Target, the protein component of ribonuclease P from Alphaproteobacteria: MERIVKRQDFLAAAKSSSFAARGVVVQMRDRKDEKPARAGFTVTKKLGGAVTRNRIKRRLREAARLTLPELAEPGRDYVLIGRAKGLERPFSSLQNDIRTALKRLHTTDR

Starting binder, a 66-residue miniprotein: DEKEEEFLYKAIDTAGDLAEAGNYDAFDKISKDVNAILYKEKSPYIATFTPEKDGVSRKIEKRKNQ

Predicted structure:
């Protein structure tokens, strides 16, 4: 799955539909094209120092690798943002948070 | 810009905390505050926050003129 790298694409997703699950916020932007889905990952500085933020981001990337390929839709950008409540969540719960968020976003975006 | 991005993120993160705590009065205030700011800034959009069983959704929609 391709990655979002440009700051302007993160900004566009921030103004799009969002869902806050317990451990993660997912933002979904409809690019209105047929190109592959993309994923972006971010963690705010308020969640901790660089080691902590890198750990959270790594957990989110791995959880997304196991969930997004089956759930993501072409033409969409998904930005996953770690929440403080996600720091201590079991990995399987984090995967389910992602599934829940995508299910809701796909339903409410209609 | 970055200021608006931070505002929108904090809003849904806070709304999530409030819904989880069952504080729907404060949840409703967040919804009103976000839209008051969007209106003040002449945005054609409104944000709708909906508490769900398993989280909070935010949808961005164009204003309906009536």
């Amino acid at each position: 799955m391709e990655r979002i790298v440009k700051r302007q694409d993160f900004l566009a997703a921030a103004k799009s539909s969002s869902f806050a699950a317990r451990g993660v916020v997912v933002q979904m932007r409809d690019r209105k094209d047929e190109k592959p889905a993309r994923a972006g990952f971010t963690v705010t500085k308020k969640l901790g120092g660089a080691v902590t933020r890198n750990r959270i981001k790594r957990r989110l990337r791995e959880a997304a690798r196991l969930t997004l390929p089956e759930l993501a839709e072409p033409g969409r950008d998904y930005v996953l943002i770690g929440r403080a409540k996600g720091l201590e969540r079991p990995f399987s719960s984090l995967q389910n948070d992602i599934r829940t968020a995508l299910k809701r976003l796909h339903t409410t975006d209609r | 810009d970055e200021k608006e991005e931070e505002f929108l993120y904090k809003a849904i993160d806070t709304a999530g905390d409030l819904a989880e705590a069952g504080n729907y009065d404060a949840f409703d205030k967040i919804s009103k505050d976000v839209n008051a700011i969007l209106y003040k800034e002449k945005s054609p959009y409104i944000a709708t926050f909906t508490p769900e069983k398993d989280g909070v959704s935010r949808k961005i929609e164009k204003r309906k003129n009536q």

The site centers on the target strand running from Ser17 to Ala21, with nonpolar Val25 and Ile81 nearby and the target's basic Arg7, Lys15, Arg83, Lys85 and Arg104 around them. The binder lays its first helix across this surface and its second strand alongside the target strand. All structures and binding effects here are computed predictions, not laboratory measurements.

The first design changes binder Lys59 to Asn. The lysine sits in the second strand and rests against target Thr108. The edit is predicted to be harmless but brings no gain, so the starting binder remains the running best. Asn59 hydrogen-bonds to target Ser17 instead, while binder Glu20 loses its salt bridge to target Arg83. The gains and losses may roughly cancel.

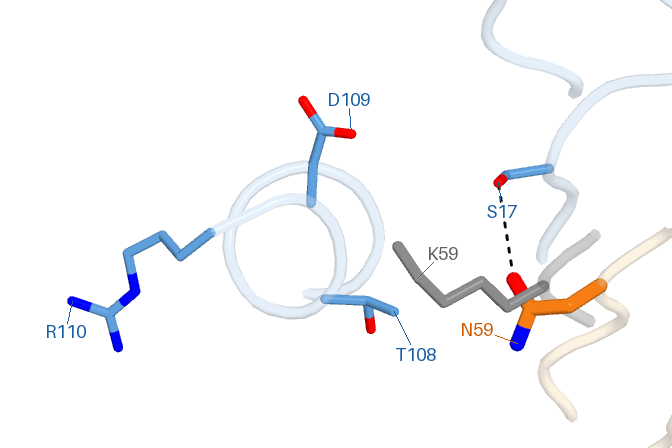
Lys59 to Asn, with the old side chain gray, the new one orange, and target Ser17, Thr108, Asp109 and Arg110 blue. Dashes in these pictures mark polar contacts in a single prediction; the discussion ignores those that don't recur across predictions.

Next is Val56 to Met, where the valine pairs backbone to backbone with target Ala20. This is predicted to be very harmful and is dropped. The binder has no reliable placement on the target. Methionine offers the same backbone groups, so the trouble probably lies in replacing a compact, strand-favoring side chain with a long, flexible one.

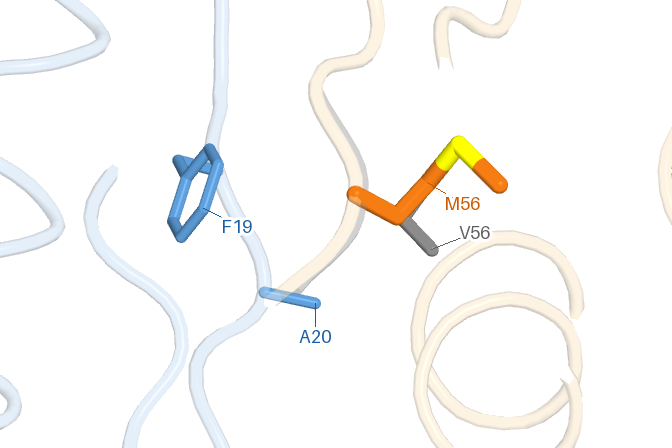
Val56 to Met, beside target Phe19 and Ala20.

Glu52 to Gly removes a first-strand side chain that touches target Phe19 and forms a salt bridge with target Arg104. Predicted to be neutral, the edit is not kept. Gly52 makes no lasting contact, and the bridge from binder Glu20 to target Arg83 also goes. Both salt bridges seem dispensable here, perhaps because water competes for the charges.

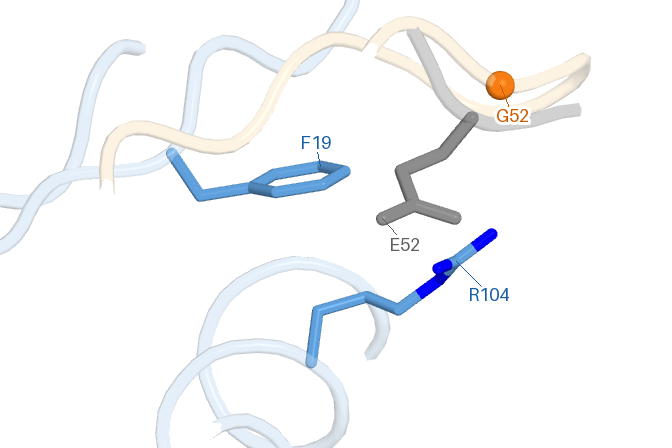
Glu52 to Gly, with target Phe19 and Arg104.

Val56 to Lys returns to the residue whose backbone bonds to target Ala20. The prediction is that it is very harmful. No trustworthy complex emerges. Positive charge may be unwelcome on this basic target, but neutral methionine also fails, making the loss of valine's short, branched shape the likelier shared cause.

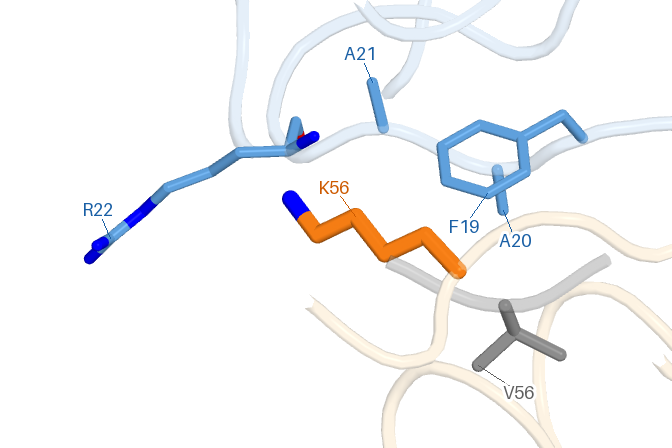
Val56 to Lys, overlaid on the earlier pose, with target Phe19, Ala20, Ala21 and Arg22.

Arg58 to Gln alters a well-connected residue of the second strand. The arginine hydrogen-bonds to the backbones of target Ala14 and Ser16, and holds target Ser18 through packing, backbone pairing and a further hydrogen bond. The edit is predicted to be helpful, and this design becomes the running best. Gln58 keeps only the backbone pairing with target Ser18, so the contacts do not explain the gain. Shedding positive charge near a basic surface may contribute.

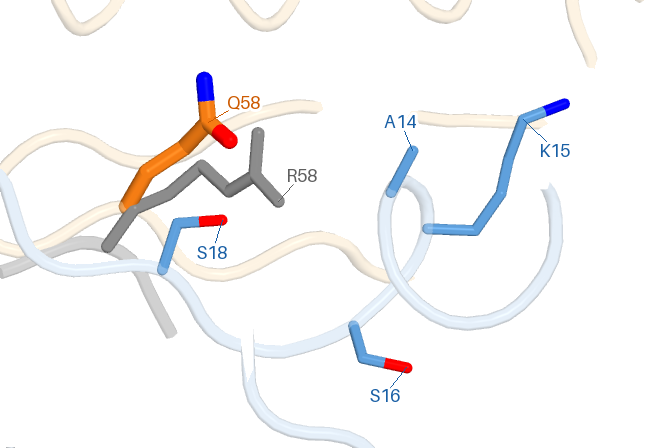
Arg58 to Gln, with target Ala14, Lys15, Ser16 and Ser18.

With Gln58 carried forward, Gly55 to Phe adds a ring to the second strand where glycine only grazes target Phe19 and Ala20. It is predicted to be severely harmful. The binder no longer docks convincingly. There may be no room for the ring, or the backbone may need glycine's flexibility as it leaves the loop.

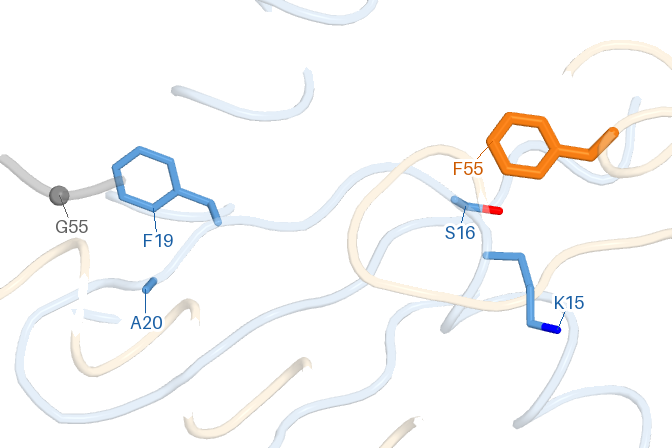
Gly55 to Phe, overlaid on the earlier pose, with target Lys15, Ser16, Phe19 and Ala20.

In the first helix, Tyr9 to Leu replaces a residue that lies against target Val25, Thr44 and Ile81 and hydrogen-bonds to the backbone of target Gly82. This edit is predicted to be harmless, and the running best stays as it is. Leu9 covers the same patch without the hydrogen bond, suggesting that nonpolar packing is what matters here.

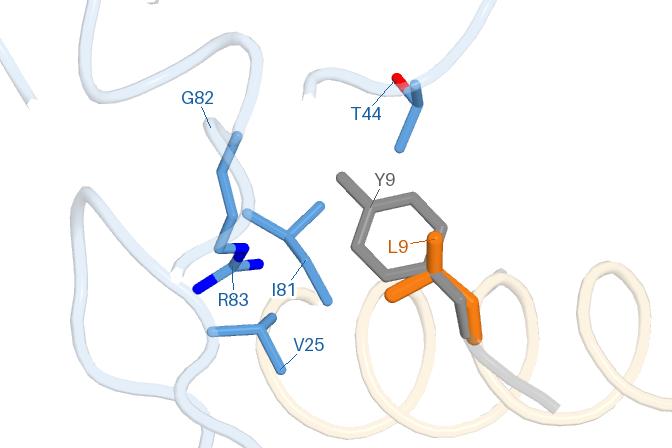
Tyr9 to Leu, with target Val25, Thr44, Ile81 and Gly82.

Tyr9 to Arg puts a charge where the tyrosine meets that same patch. The change is predicted to be harmful. Arg9 finds no steady partner, and the binder sits differently on the target. A largely nonpolar surface probably cannot repay the cost of stripping water from arginine.

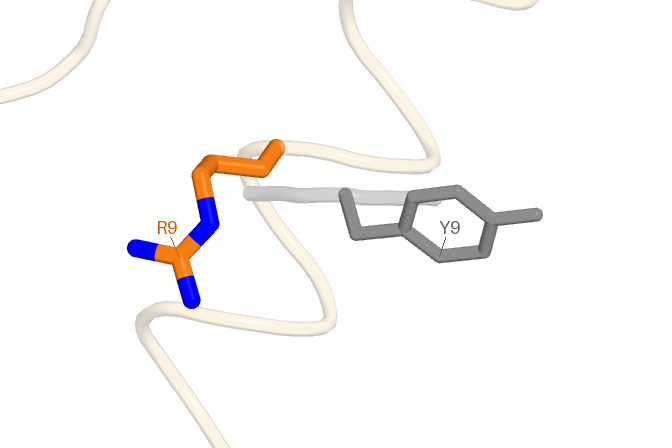
Tyr9 to Arg, with the old binder overlaid on the new pose and no target residue near enough to draw.

One helical turn along, Ile12 to Glu replaces a side chain nestled against target Ser18, Phe19, Ala20 and Val25. It is predicted to be very harmful. Glu12 gives up those contacts and touches only target Ile81. Although the target is basic, this spot likely makes a poor home for a carboxylate.

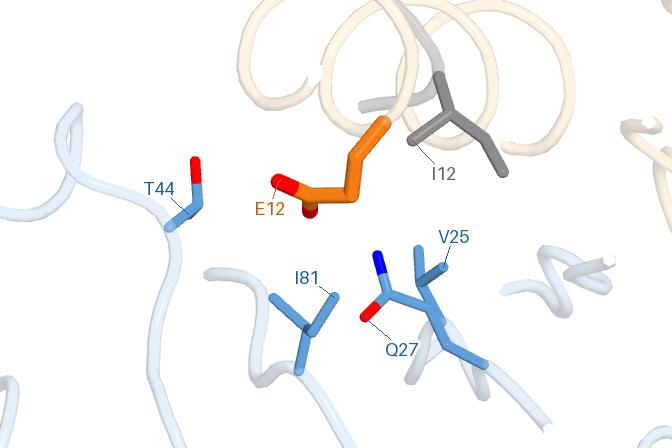
Ile12 to Glu, with the old binder overlaid on the new pose, near target Val25, Gln27, Thr44 and Ile81.

Val56 to Met comes up again, now alongside Gln58, with the valine still paired to target Ala20. Here too it is predicted to be very harmful. Met56 keeps the backbone bond, and binder Ile60 gains one to target Ser16, but binder Ile12 loses its packing against target Ser18 and Phe19. The longer side chain may disturb how helix and strand fit the target together.

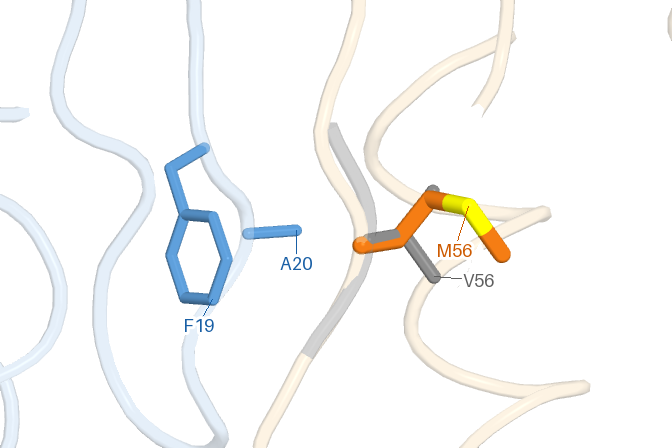
Val56 to Met, shown with target Phe19 and Ala20.

The next design combines Asp1 to Phe with Asp54 to Ser. At the binder's tip, Asp1 brushes target Leu11 and Lys15, while Asp54, in the loop between the strands, rests on target Thr100. Together the edits are predicted to be harmful, and neither is kept. Phe1 has no stable contact, and Ser54 only skims target Phe19, Ala20, Ala21 and Thr100. Binder Glu20 switches its salt bridge from target Arg83 to Arg22, binder Lys59 gains a hydrogen bond to the backbone of target Thr108, and binder Tyr45 leaves target Lys15. Looser loop packing could contribute, but the two edits' effects cannot be separated.

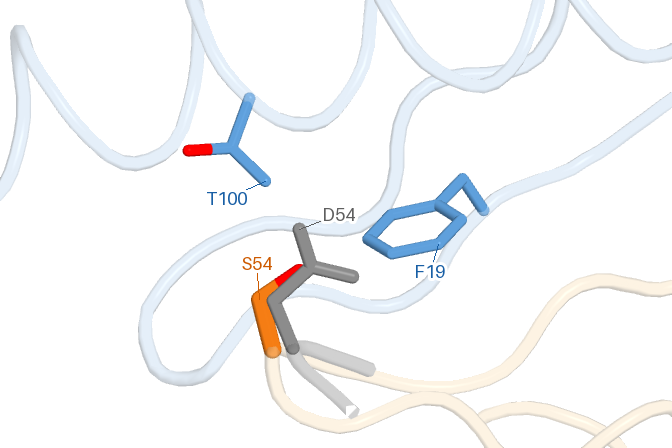
Asp54 to Ser, with target Phe19 and Thr100.

Ile12 to Tyr brings an aromatic ring to the position packed against target Ser18, Phe19, Ala20 and Val25. This is predicted to be strongly harmful. No dependable binding arrangement appears. Taken with the glutamate result, this suggests that the position needs both nonpolar character and modest size.

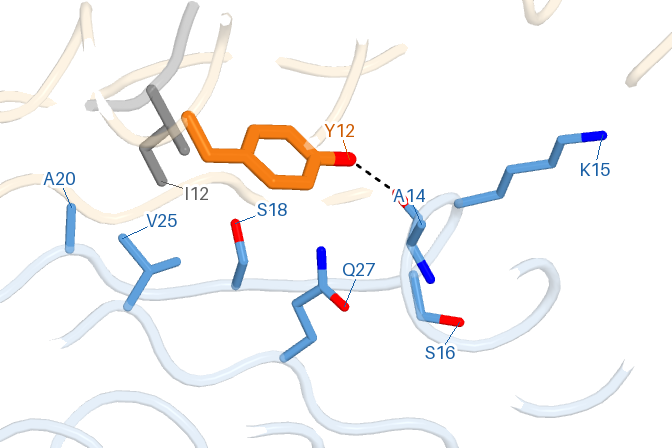
Ile12 to Tyr, with target residues including Ala14, Ser18, Ala20 and Val25.

Tyr9 to Phe removes only the hydroxyl from the residue that bonds to target Gly82 and covers target Val25, Thr44 and Ile81. Predicted to be helpful, it joins Gln58 in the running best. Phe9 keeps the packing and loses the hydrogen bond. It plausibly fills the patch better than leucine while avoiding the cost of burying a polar or charged group.

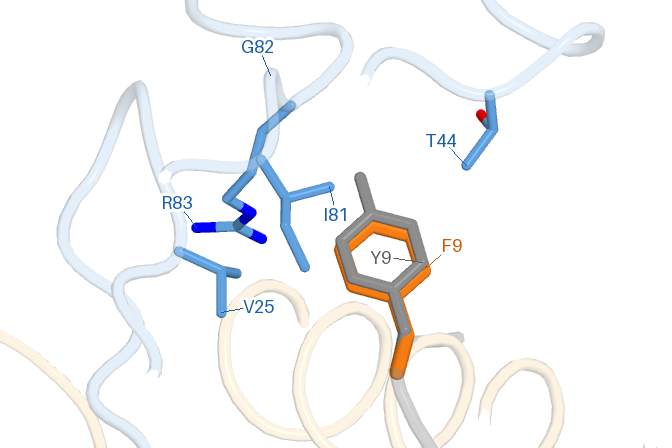
Tyr9 to Phe, with target Val25, Thr44, Ile81 and Gly82.

Ile60 to Glu places an acid in the second strand where isoleucine leans on target Lys15. The edit is predicted to be harmful. No salt bridge results: Glu60 has no consistent contact, and the binder shifts to another pose. Isoleucine may suit both the strand and the hydrocarbon stem of the lysine better.

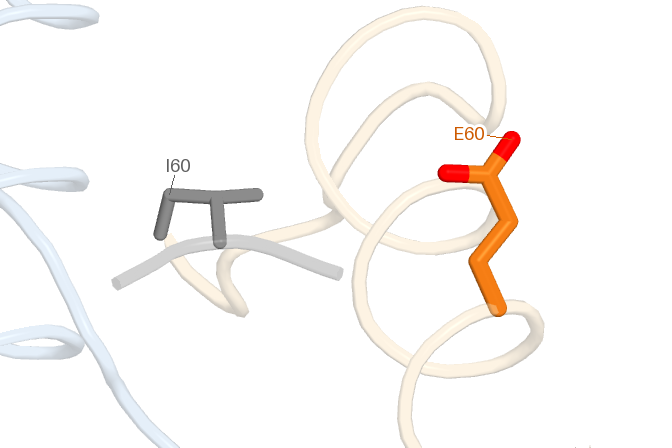
Ile60 to Glu, with the old binder overlaid on the new pose and no target residue within drawing range.

Lys53 to Trp changes a loop residue that has only a glancing contact with target Arg104. It is predicted to be very harmful. The binder's position becomes uncertain, which so slight a contact does not explain. The bulky ring might distort the turn between the strands.

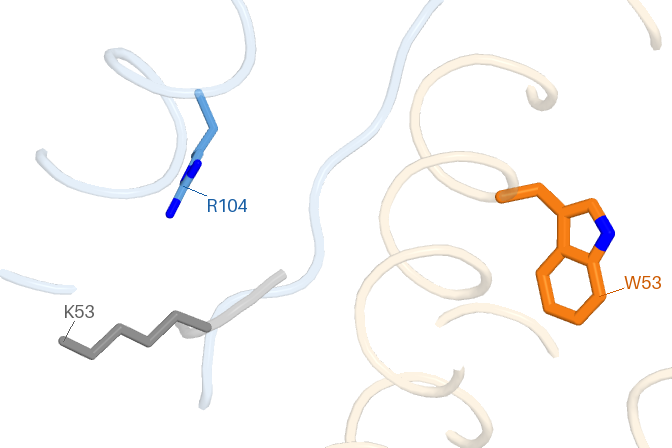
Lys53 to Trp, overlaid on the earlier pose, with target Arg104.

Another design pairs Glu2 to Asp with Ser57 to Arg. Glu2, in the first helix, forms a salt bridge with target Arg7, and Ser57, in the second strand, lightly touches target Ser18 and Phe19. The pair is predicted to be helpful, and both enter the running best. Asp2 keeps the bridge. Arg57 stretches over target Phe19, Arg104 and Thr108, hydrogen-bonding to that threonine and to the backbone of Arg104. These contacts may outweigh repulsion between the two arginines, though neither edit is tested alone.

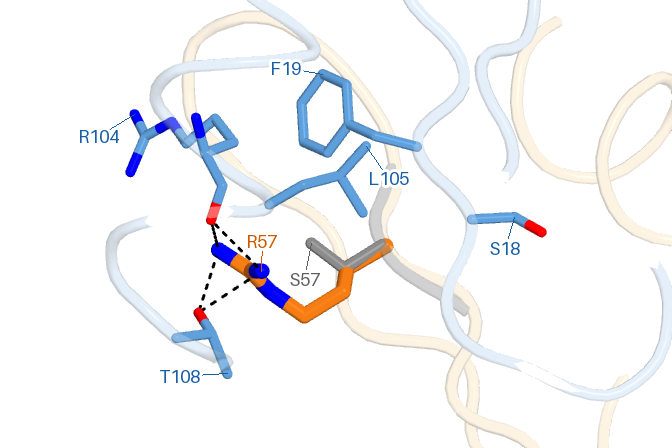
Ser57 to Arg, with target Ser18, Phe19, Arg104, Leu105 and Thr108.

The best design overall carries Glu2 to Asp, Tyr9 to Phe, Ser57 to Arg and Arg58 to Gln. It is predicted to be far better than the starting binder, with a confidently modelled interface.

Its sequence: DDKEEEFLFKAIDTAGDLAEAGNYDAFDKISKDVNAILYKEKSPYIATFTPEKDGVRQKIEKRKNQ

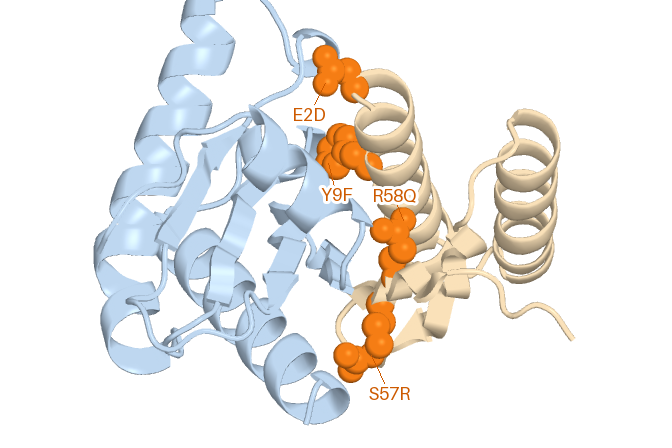
The final complex, with the target pale blue, the binder pale orange and the side chains that differ from the start as orange spheres.

Against this target, the predictions favor a helix with well-fitted nonpolar side chains: binder Phe9 on target Val25, Thr44 and Ile81, and binder Ile12 on target Ser18 through Ala20 and Val25. They disfavor Arg at position 9 and either Glu or Tyr at 12. Around this core, the modelled helix sets acids at positions 2, 4, 5, 13, 17 and 20 against target Arg7, Lys15, Arg22, Arg83 and Lys85, although the worth of each charge is untested.

The predictions also favor a strand whose backbone pairs with target Ala20, Ser18 and Ser16 through binder positions 56, 58 and 60. They prefer branched Val at 56, neutral Gln at 58 and nonpolar Ile at 60, with Arg57, in the company of Asp2, reaching toward target Arg104 and Thr108. Binder positions 52 and 59 tolerate the edits tried. The predicted liabilities are long side chains at 56, an acid at 60, and large rings at 53 or 55, even though those last two positions hardly meet the target.